# Reading a minibinder interface on alkyl hydroperoxide reductase C

A valine in a loop, lying beside helices rich in glutamate and aspartate, marks this site on the target, bacterial alkyl hydroperoxide reductase C. Facing it is a 94-residue minibinder.

Target sequence: MPSGTAAPPFRMLAADAAVMPPGSRFPPEDWMSLDDQRGSPVVLVFYPADFTPVCGEELAIFNEVLPELERHGAKVFGISVDSAWCHRAFAQDRHLRFPLLADFHPKGEVSRRYRSYREQDGLAERSLFVLDRDGKVFWSYVSPIDVNPGVDGVLDALERLDDEQSADSSDAPSRSGDTAHGEPRP

Starting binder sequence: GDAEIDRLARAVRGGGDPRETKQRLIRYLERHPEIPPRVFELLREFAARQMARGGKKALKRALRVLIAALQSSRDPEQRAQLREMLEAVNAAPN

Co-folded model of the target and the binder:
Amino acid sequence: MPSGTAAPPFRMLAADAAVMPPGSRFPPEDWMSLDDQRGSPVVLVFYPADFTPVCGEELAIFNEVLPELERHGAKVFGISVDSAWCHRAFAQDRHLRFPLLADFHPKGEVSRRYRSYREQDGLAERSLFVLDRDGKVFWSYVSPIDVNPGVDGVLDALERLDDEQSADSSDAPSRSGDTAHGEPRP
Amino acid sequence: GDAEIDRLARAVRGGGDPRETKQRLIRYLERHPEIPPRVFELLREFAARQMARGGKKALKRALRVLIAALQSSRDPEQRAQLREMLEAVNAAPN
């Protein structure tokens, strides 16, 4: 999706590694709305399915660098077409410290809005989005389904976003940021 | 090749611009599916020097090299050491 485009709104069930109390509604208070994240950069990590080797490796690198992403003020969310129950099990299995969003019903509805739904097999694309504090797409990348995109493009985008905020309040020029290709390492 | 690794060694140890040295290390890691022991020592030296220098930009340079290495390496021992170094960078004050 082009930079500067308003990110499509959504509201999805969120799941994390936390243990759910007995008798809890499925999951009654775990809705996540993109609009509620205004004021923070947002990192969206679309991936094909829970429990596949590439997906686990991709999410693990985001988990390991989460403190650095949070230093930029960023909120991180994984997205696939799996249910919130599957997401909870996956997050527990991988010890993830960020939530997974269930693009489960209607299947792939959000992924389609982000041009990240694969009609041929019904899975999400392996794509990355960095949204600015106003909910606009700042940077995006689509990786081949079997290639871990890594986190470098996201870090570059967050750094450029920070530099733009600094430049708005100062006159320090940033030479390297106007043509950056955020293509992650395959 | 040994000649390419020799050039990396001179960049890491030569006291040049750490931004350029970071980019050379990352480009090497992106082009090679495995990390030779000599290159692993060079990226470790680079990260240690950046951590010792301190400050936001130096820590980010160390972070980027360690992440690139972690994405390239399939050696469990290298990966364990990289995770340990990454934890140290994440714990550093900034």

All structures and outcomes here are computed predictions, untested by experiment. Each candidate mutates the running best binder, initially the starting design, and replaces it only by ranking higher.

## Candidate 1: E30K/R64S

Problem. Binder Glu30 sits near the like-charged target Asp152, while binder Arg64 touches target Leu155 and forms salt bridges with Asp156 and Glu159. Is E30K/R64S favourable or unfavourable for binding?

Solution. It is predicted to be unfavourable, and no reliable pose emerges. Losing the arginine's bridges may outweigh any relief from repulsion.

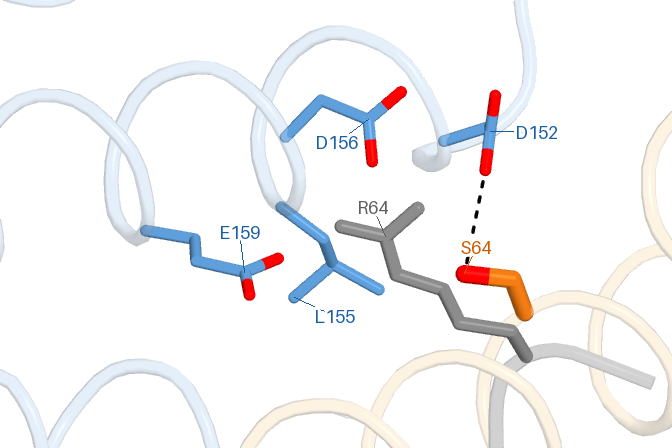
R64S near target Asp152, Leu155, Asp156 and Glu159, with the old side chain gray, the new orange and target residues blue. The close-ups each come from a single predicted structure, whose polar contacts are dashed; some don't hold up in repeat predictions, and the text doesn't count them.

## Candidate 2: K60F

Problem. Binder Lys60, on helix 4, pairs with target Glu68, touches Glu159 and hydrogen-bonds to His72. What consequence does K60F have for binding?

Solution. Predicted binding becomes weaker, and the binder's placement is uncertain. An uncharged ring probably suits these acidic neighbours poorly.

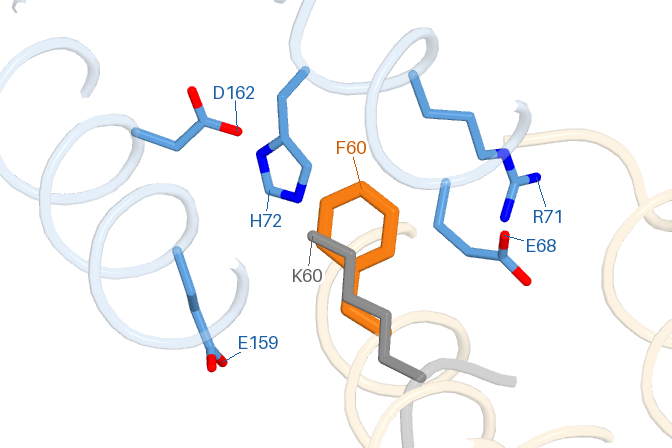
K60F beside target Glu68, His72 and Glu159.

## Candidate 3: K60Y

Problem. Tyrosine replaces the same lysine between target Glu68 and Glu159. With K60Y, does the binder become less sticky?

Solution. Yes, far less in the prediction, with no dependable pose. A hydroxyl apparently cannot substitute for lysine's charge and flexibility.

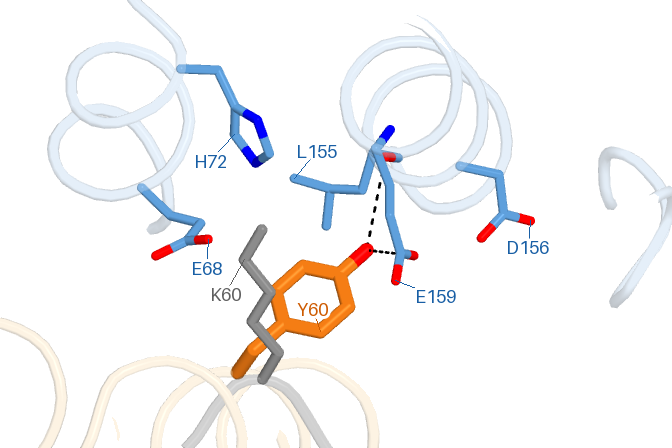
K60Y beside target Glu68, His72 and Glu159.

## Candidate 4: N90Q

Problem. Binder Asn90, on helix 5, hydrogen-bonds to the target Glu64 backbone, touches Pro67 and makes a backbone hydrogen bond to Arg71. How does N90Q change affinity?

Solution. It raises predicted affinity greatly and is carried forward. Gln90 bonds to the backbones of target Glu64 and Glu68 while still touching Pro67, probably thanks to its extra methylene. The pose shifts: binder Leu70 meets target Glu64, and binder Lys60 loses its bridge to target Glu68.

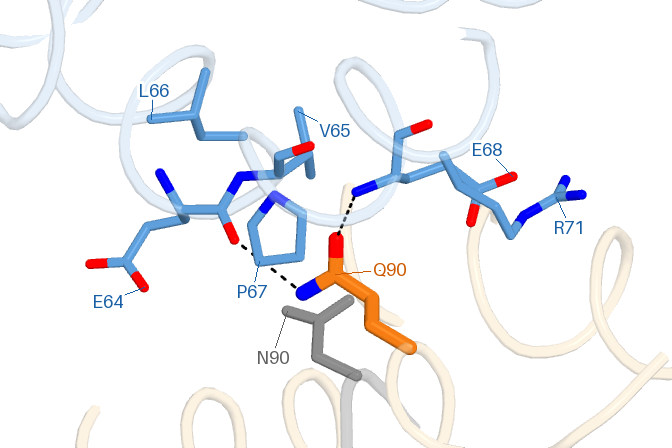
N90Q with target Glu64, Pro67, Glu68 and Arg71.

## Candidate 5: L70Q/L86R

Problem. Binder Leu70 rests against target Ile61 and Glu64, and binder Leu86 also touches that glutamate. Can L70Q/L86R out-bind the running best?

Solution. No, it is predicted to fall far short, without settling into a clear pose. Polar replacements may disrupt hydrophobic packing, though neither mutation is tested alone.

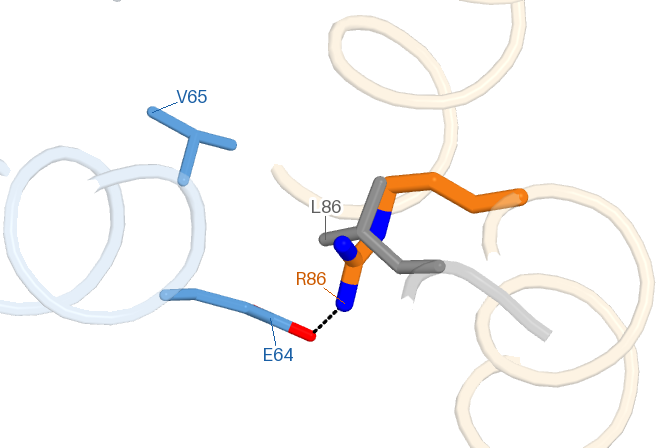
L86R beside target Glu64 and Val65.

## Candidate 6: R64M/L86F

Problem. Binder Arg64 now bridges target Asp152 and Asp156 and lies against Leu155; binder Leu86 touches target Glu64. How does R64M/L86F bind compared with the running best?

Solution. It is modelled to bind far more weakly, with no trustworthy pose. Methionine cannot pair with aspartates, a plausible cause, although the bulkier phenylalanine may contribute.

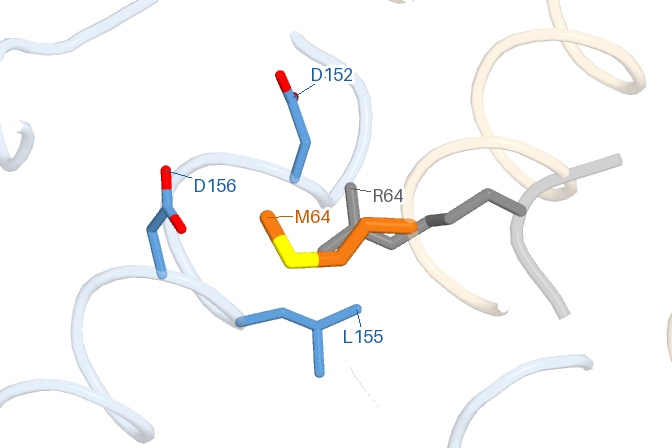
R64M with target Asp152, Leu155 and Asp156.

## Candidate 7: L63D/R64Q

Problem. Binder Leu63 leans on target Glu68, and binder Arg64 pairs with the target aspartates. Is L63D/R64Q favourable or unfavourable?

Solution. It is strongly unfavourable in the prediction, and the arrangement is unresolved. Adding an acid while removing a positive charge probably makes helix 4 a poor match for this acidic surface.

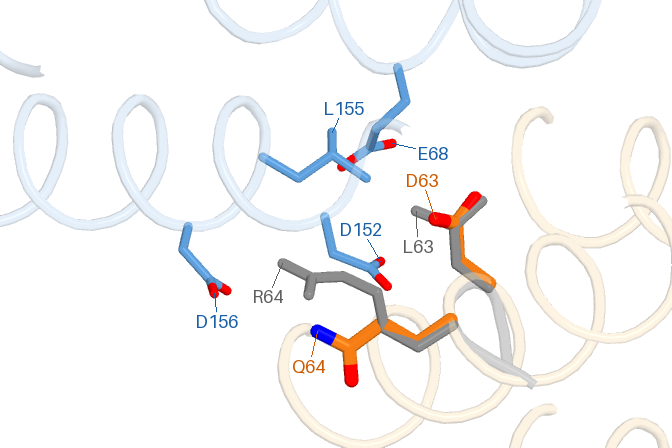
L63D/R64Q laid onto the running best's pose, with target Glu68, Asp152, Leu155 and Asp156.

## Candidate 8: I67M/N94S

Problem. Binder Ile67 nestles among target Ile61, Val65 and the loop valine, Val151; the binder's terminal Asn94 grazes target Arg71. What does I67M/N94S do to binding?

Solution. Computed binding becomes much weaker. In a shifted pose, Met67 keeps the valines but trades target Ile61 for Leu155, and binder Gln71 bonds to the target Asn148 backbone. Ser94 remains peripheral, so altered shape at position 67 is the likelier cause.

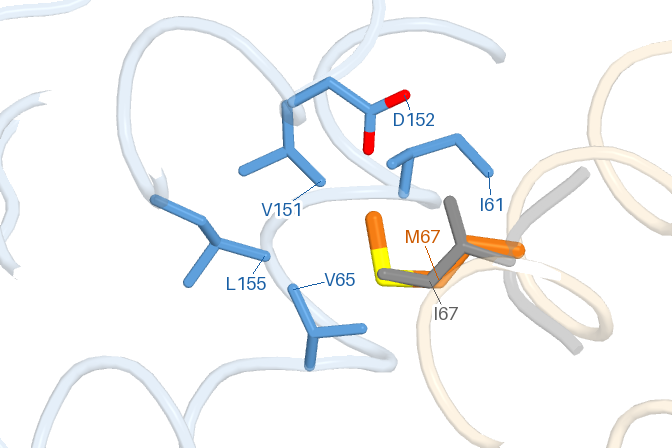
I67M among target Ile61, Val65, Val151 and Leu155.

## Candidate 9: R64N

Problem. Only binder Arg64, the partner of target Asp152, Leu155 and Asp156, changes here. Does R64N make the binder less sticky?

Solution. Yes, it is predicted to be far less sticky. The pose moves, and Asn64 finds no lasting contact. This single mutation suggests that arginine's reach and charge matter, consistent with the serine, methionine and glutamine candidates.

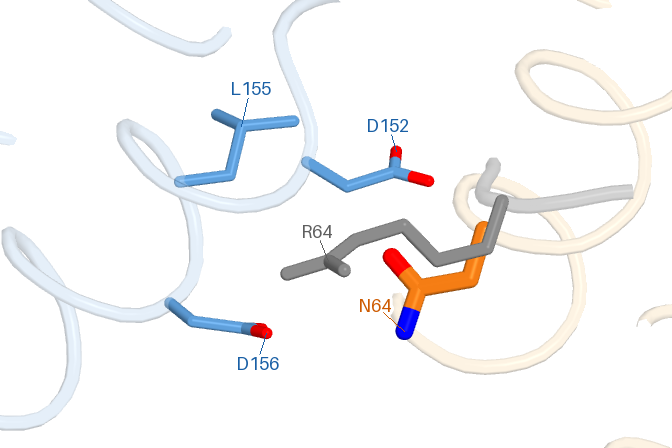
R64N with target Asp152, Leu155 and Asp156.

## Candidate 10: I67T/R83G

Problem. Binder Ile67 contacts target Ile61, Val65 and Val151; binder Arg83 lies along target Glu64 in a salt bridge. How does I67T/R83G change affinity?

Solution. It lowers predicted affinity. Thr67 retains only target Val151, Gly83 scarcely reaches target Glu64, and binder Leu86 loses that glutamate. New contacts, from binder Gln71 to target Asn148 and Gly150 and from binder Arg79 to target Glu57, apparently cannot compensate.

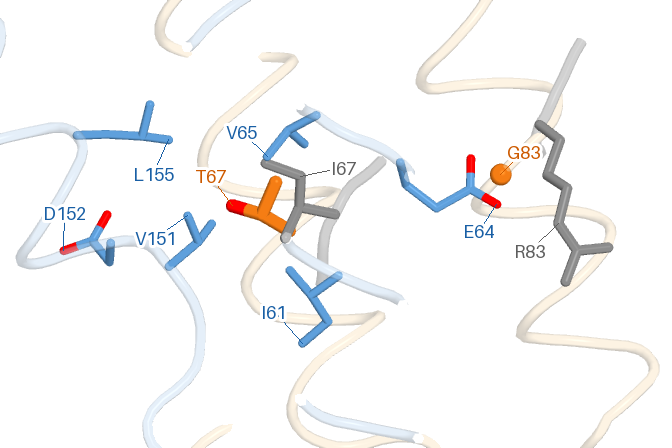
I67T/R83G with target Ile61, Glu64, Val65 and Val151.

## Candidate 11: E30R

Problem. Binder Glu30, on helix 2, now has no persistent target contact. Can E30R out-bind the running best?

Solution. No, the prediction is roughly a tie, so the mutation is not kept. Arg30 forms a salt bridge with target Asp152, perhaps gaining too little to offset the cost of shedding water.

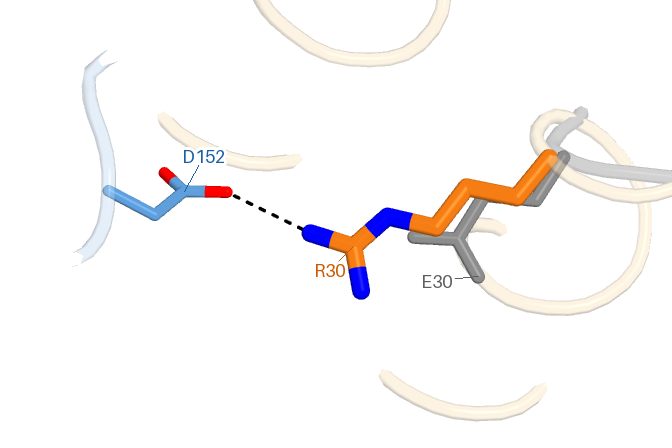
E30R near target Asp152.

## Candidate 12: E30R/E87R

Problem. Neither Glu30 nor Glu87, on binder helix 5, steadily contacts the target. How does E30R/E87R bind compared with the running best?

Solution. It is predicted to bind more tightly, and both mutations are carried forward. Arg30 pairs with target Asp152, and Arg87 with target Glu64. As the pose shifts, that glutamate loses its contact with binder Leu70 and its bridge to Arg83, and binder Gln71 leaves target Ile61. Since E30R alone ties, Arg87 probably makes the difference, possibly together with Arg30.

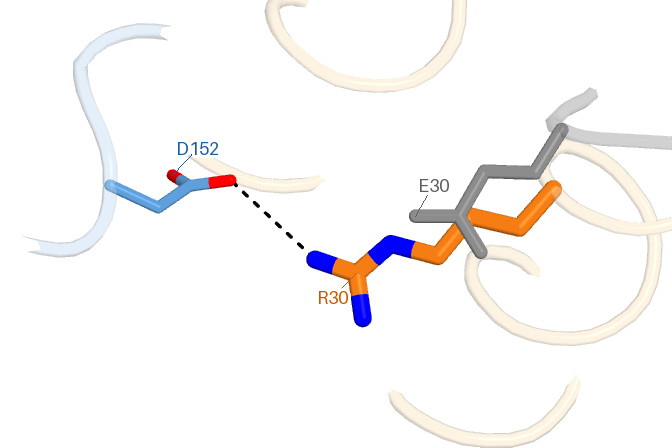
E30R, one mutation of this pair, near target Asp152.

## Candidate 13: L63R/I67L

Problem. Binder Leu63 touches target Glu68, and binder Ile67 sits against target Val65 and Val151. What consequence does L63R/I67L have for binding?

Solution. Predicted binding becomes much weaker, with no convincing pose. Positive charge evidently offers no guarantee here: either losing the leucine at position 63 or changing the branching at 67 could spoil the fit.

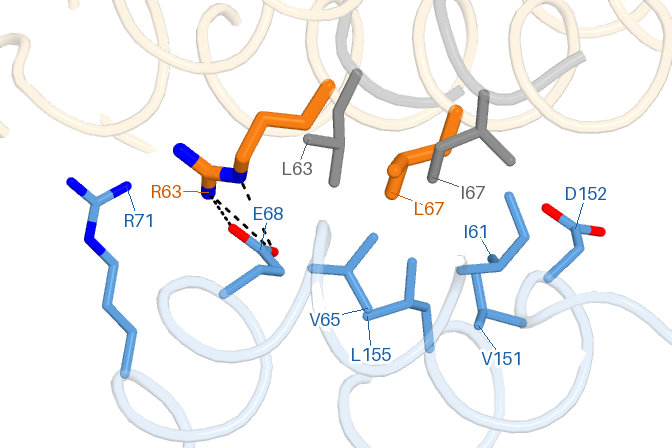
L63R/I67L with target Val65, Glu68 and Val151.

## Candidate 14: Q71K/R83Y

Problem. Binder Gln71 brushes target Gly150, Val151 and Asp152; binder Arg83 rests on target Glu64. With Q71K/R83Y, is the binder less sticky?

Solution. Yes, far less, as modelled. The pose shifts, Lys71 only skims target Asn148 and Pro149, and Tyr83 and binder Arg87 lie against target Glu64. Binder Lys60 regains its bridge to target Glu68, while binder Arg30 loses its own. These contacts do not clearly explain so large a drop.

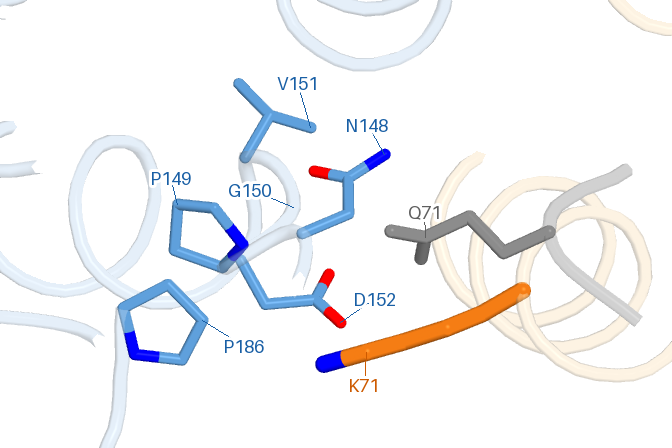
Q71K beside the target stretch from Asn148 to Asp152.

## Candidate 15: L59Y/R83A

Problem. Binder Leu59, on helix 4, has no regular target partner, and binder Arg83 touches target Glu64. How does L59Y/R83A change affinity?

Solution. It raises predicted affinity, and both mutations are carried forward. Tyr59 touches and hydrogen-bonds to target Glu68, while Ala83 still meets target Glu64. In the shifted pose, binder Leu70 regains that glutamate, and binder Gln71 reaches target Ile61 and the Val151 backbone, though binder Arg30 loses its bridge. Tyrosine's bond, alanine's smaller bulk or both may help.

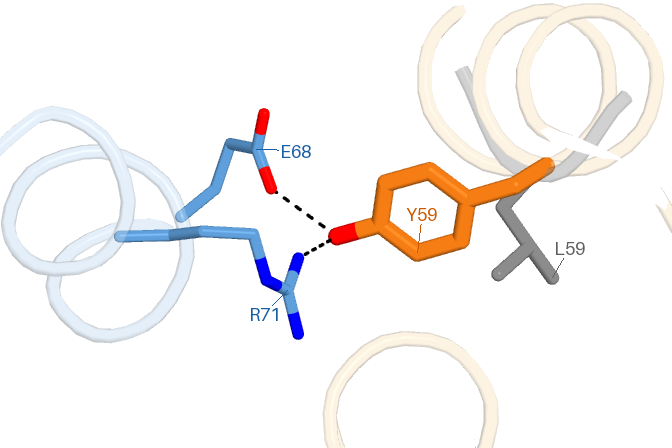
L59Y beside target Glu68 and Arg71.

## Candidate 16: Y59L/Q71M

Problem. Binder Tyr59 bonds to target Glu68; binder Gln71 touches target Ile61 and bonds to the Val151 backbone. Can Y59L/Q71M out-bind the running best?

Solution. No, it roughly ties in the prediction and is set aside. Leu59 loses contact, Met71 lies against target Ile61, Asn148 and Gly150, and binder Leu86 replaces Ala83 against target Glu64. Methionine's packing may offset the lost bonds, or the tyrosine may matter little.

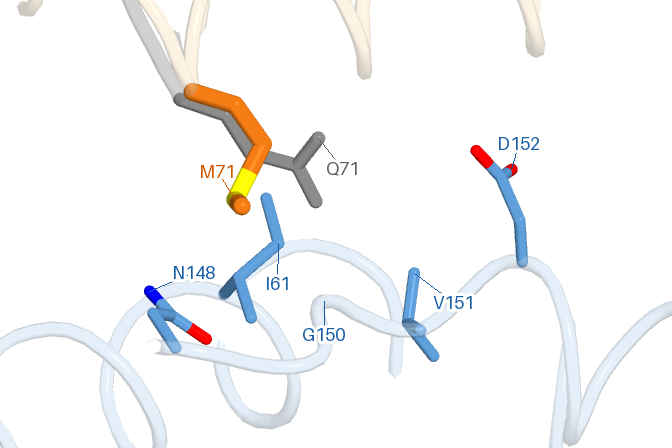
Q71M with target Ile61, Asn148, Gly150 and Val151.

## Candidate 17: Y59L/Q90N

Problem. Binder Tyr59 engages target Glu68; binder Gln90 touches target Pro67 and bonds to the Glu64 and Glu68 backbones. How does Y59L/Q90N bind compared with the running best?

Solution. It is predicted to bind far more weakly. Leu59 holds no contact, and binder Arg30 regains target Asp152. Asn90 keeps target Pro67 and makes a backbone bond to Arg71 but lacks glutamine's bonds, probably the main loss given candidate 4.

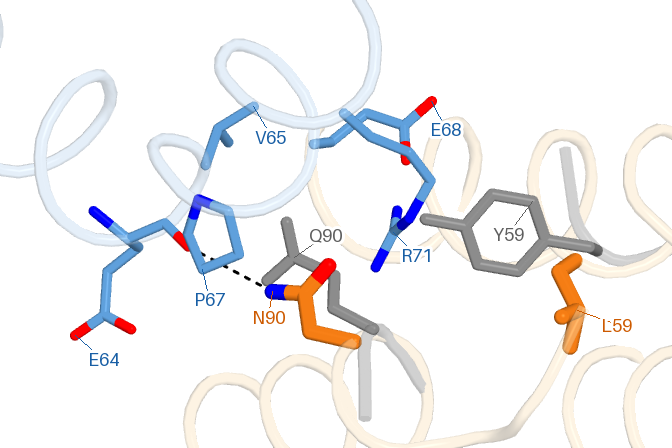
Y59L/Q90N with target Glu64, Pro67, Glu68 and Arg71.

## What this target wants

The overall best is candidate 15, carrying E30R/L59Y/R83A/E87R/N90Q and predicted to bind far better than the start.

Final binder sequence: GDAEIDRLARAVRGGGDPRETKQRLIRYLRRHPEIPPRVFELLREFAARQMARGGKKAYKRALRVLIAALQSSRDPEQRAQLAEMLRAVQAAPN

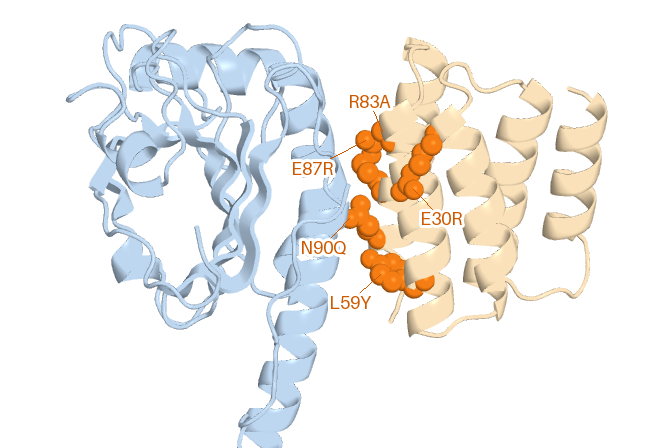
The final complex, with the target pale blue, the binder pale orange and side chains that differ from the start as orange spheres.

The predictions favour an interface carried by binder helices 4 and 5. The clearest preferences are Gln90, long enough to bond along the target backbone, and the positively charged Lys60 and Arg64, facing the acidic cluster of target Asp152, Asp156 and Glu159. Binder Arg87 appears useful opposite target Glu64.

Paired mutations suggest keeping the binder's hydrophobic Leu63, Ile67 and Leu70, with the isoleucine against target Val65 and Val151. Binder Tyr59 and Ala83 help as a pair, position 71 seems to accept glutamine or methionine, and Arg30 alone looks neutral.

The predictions disfavour aromatic rings at binder position 60, uncharged residues at 64, the shorter asparagine at 90 and, less certainly, polar or reshaped side chains in the hydrophobic centre.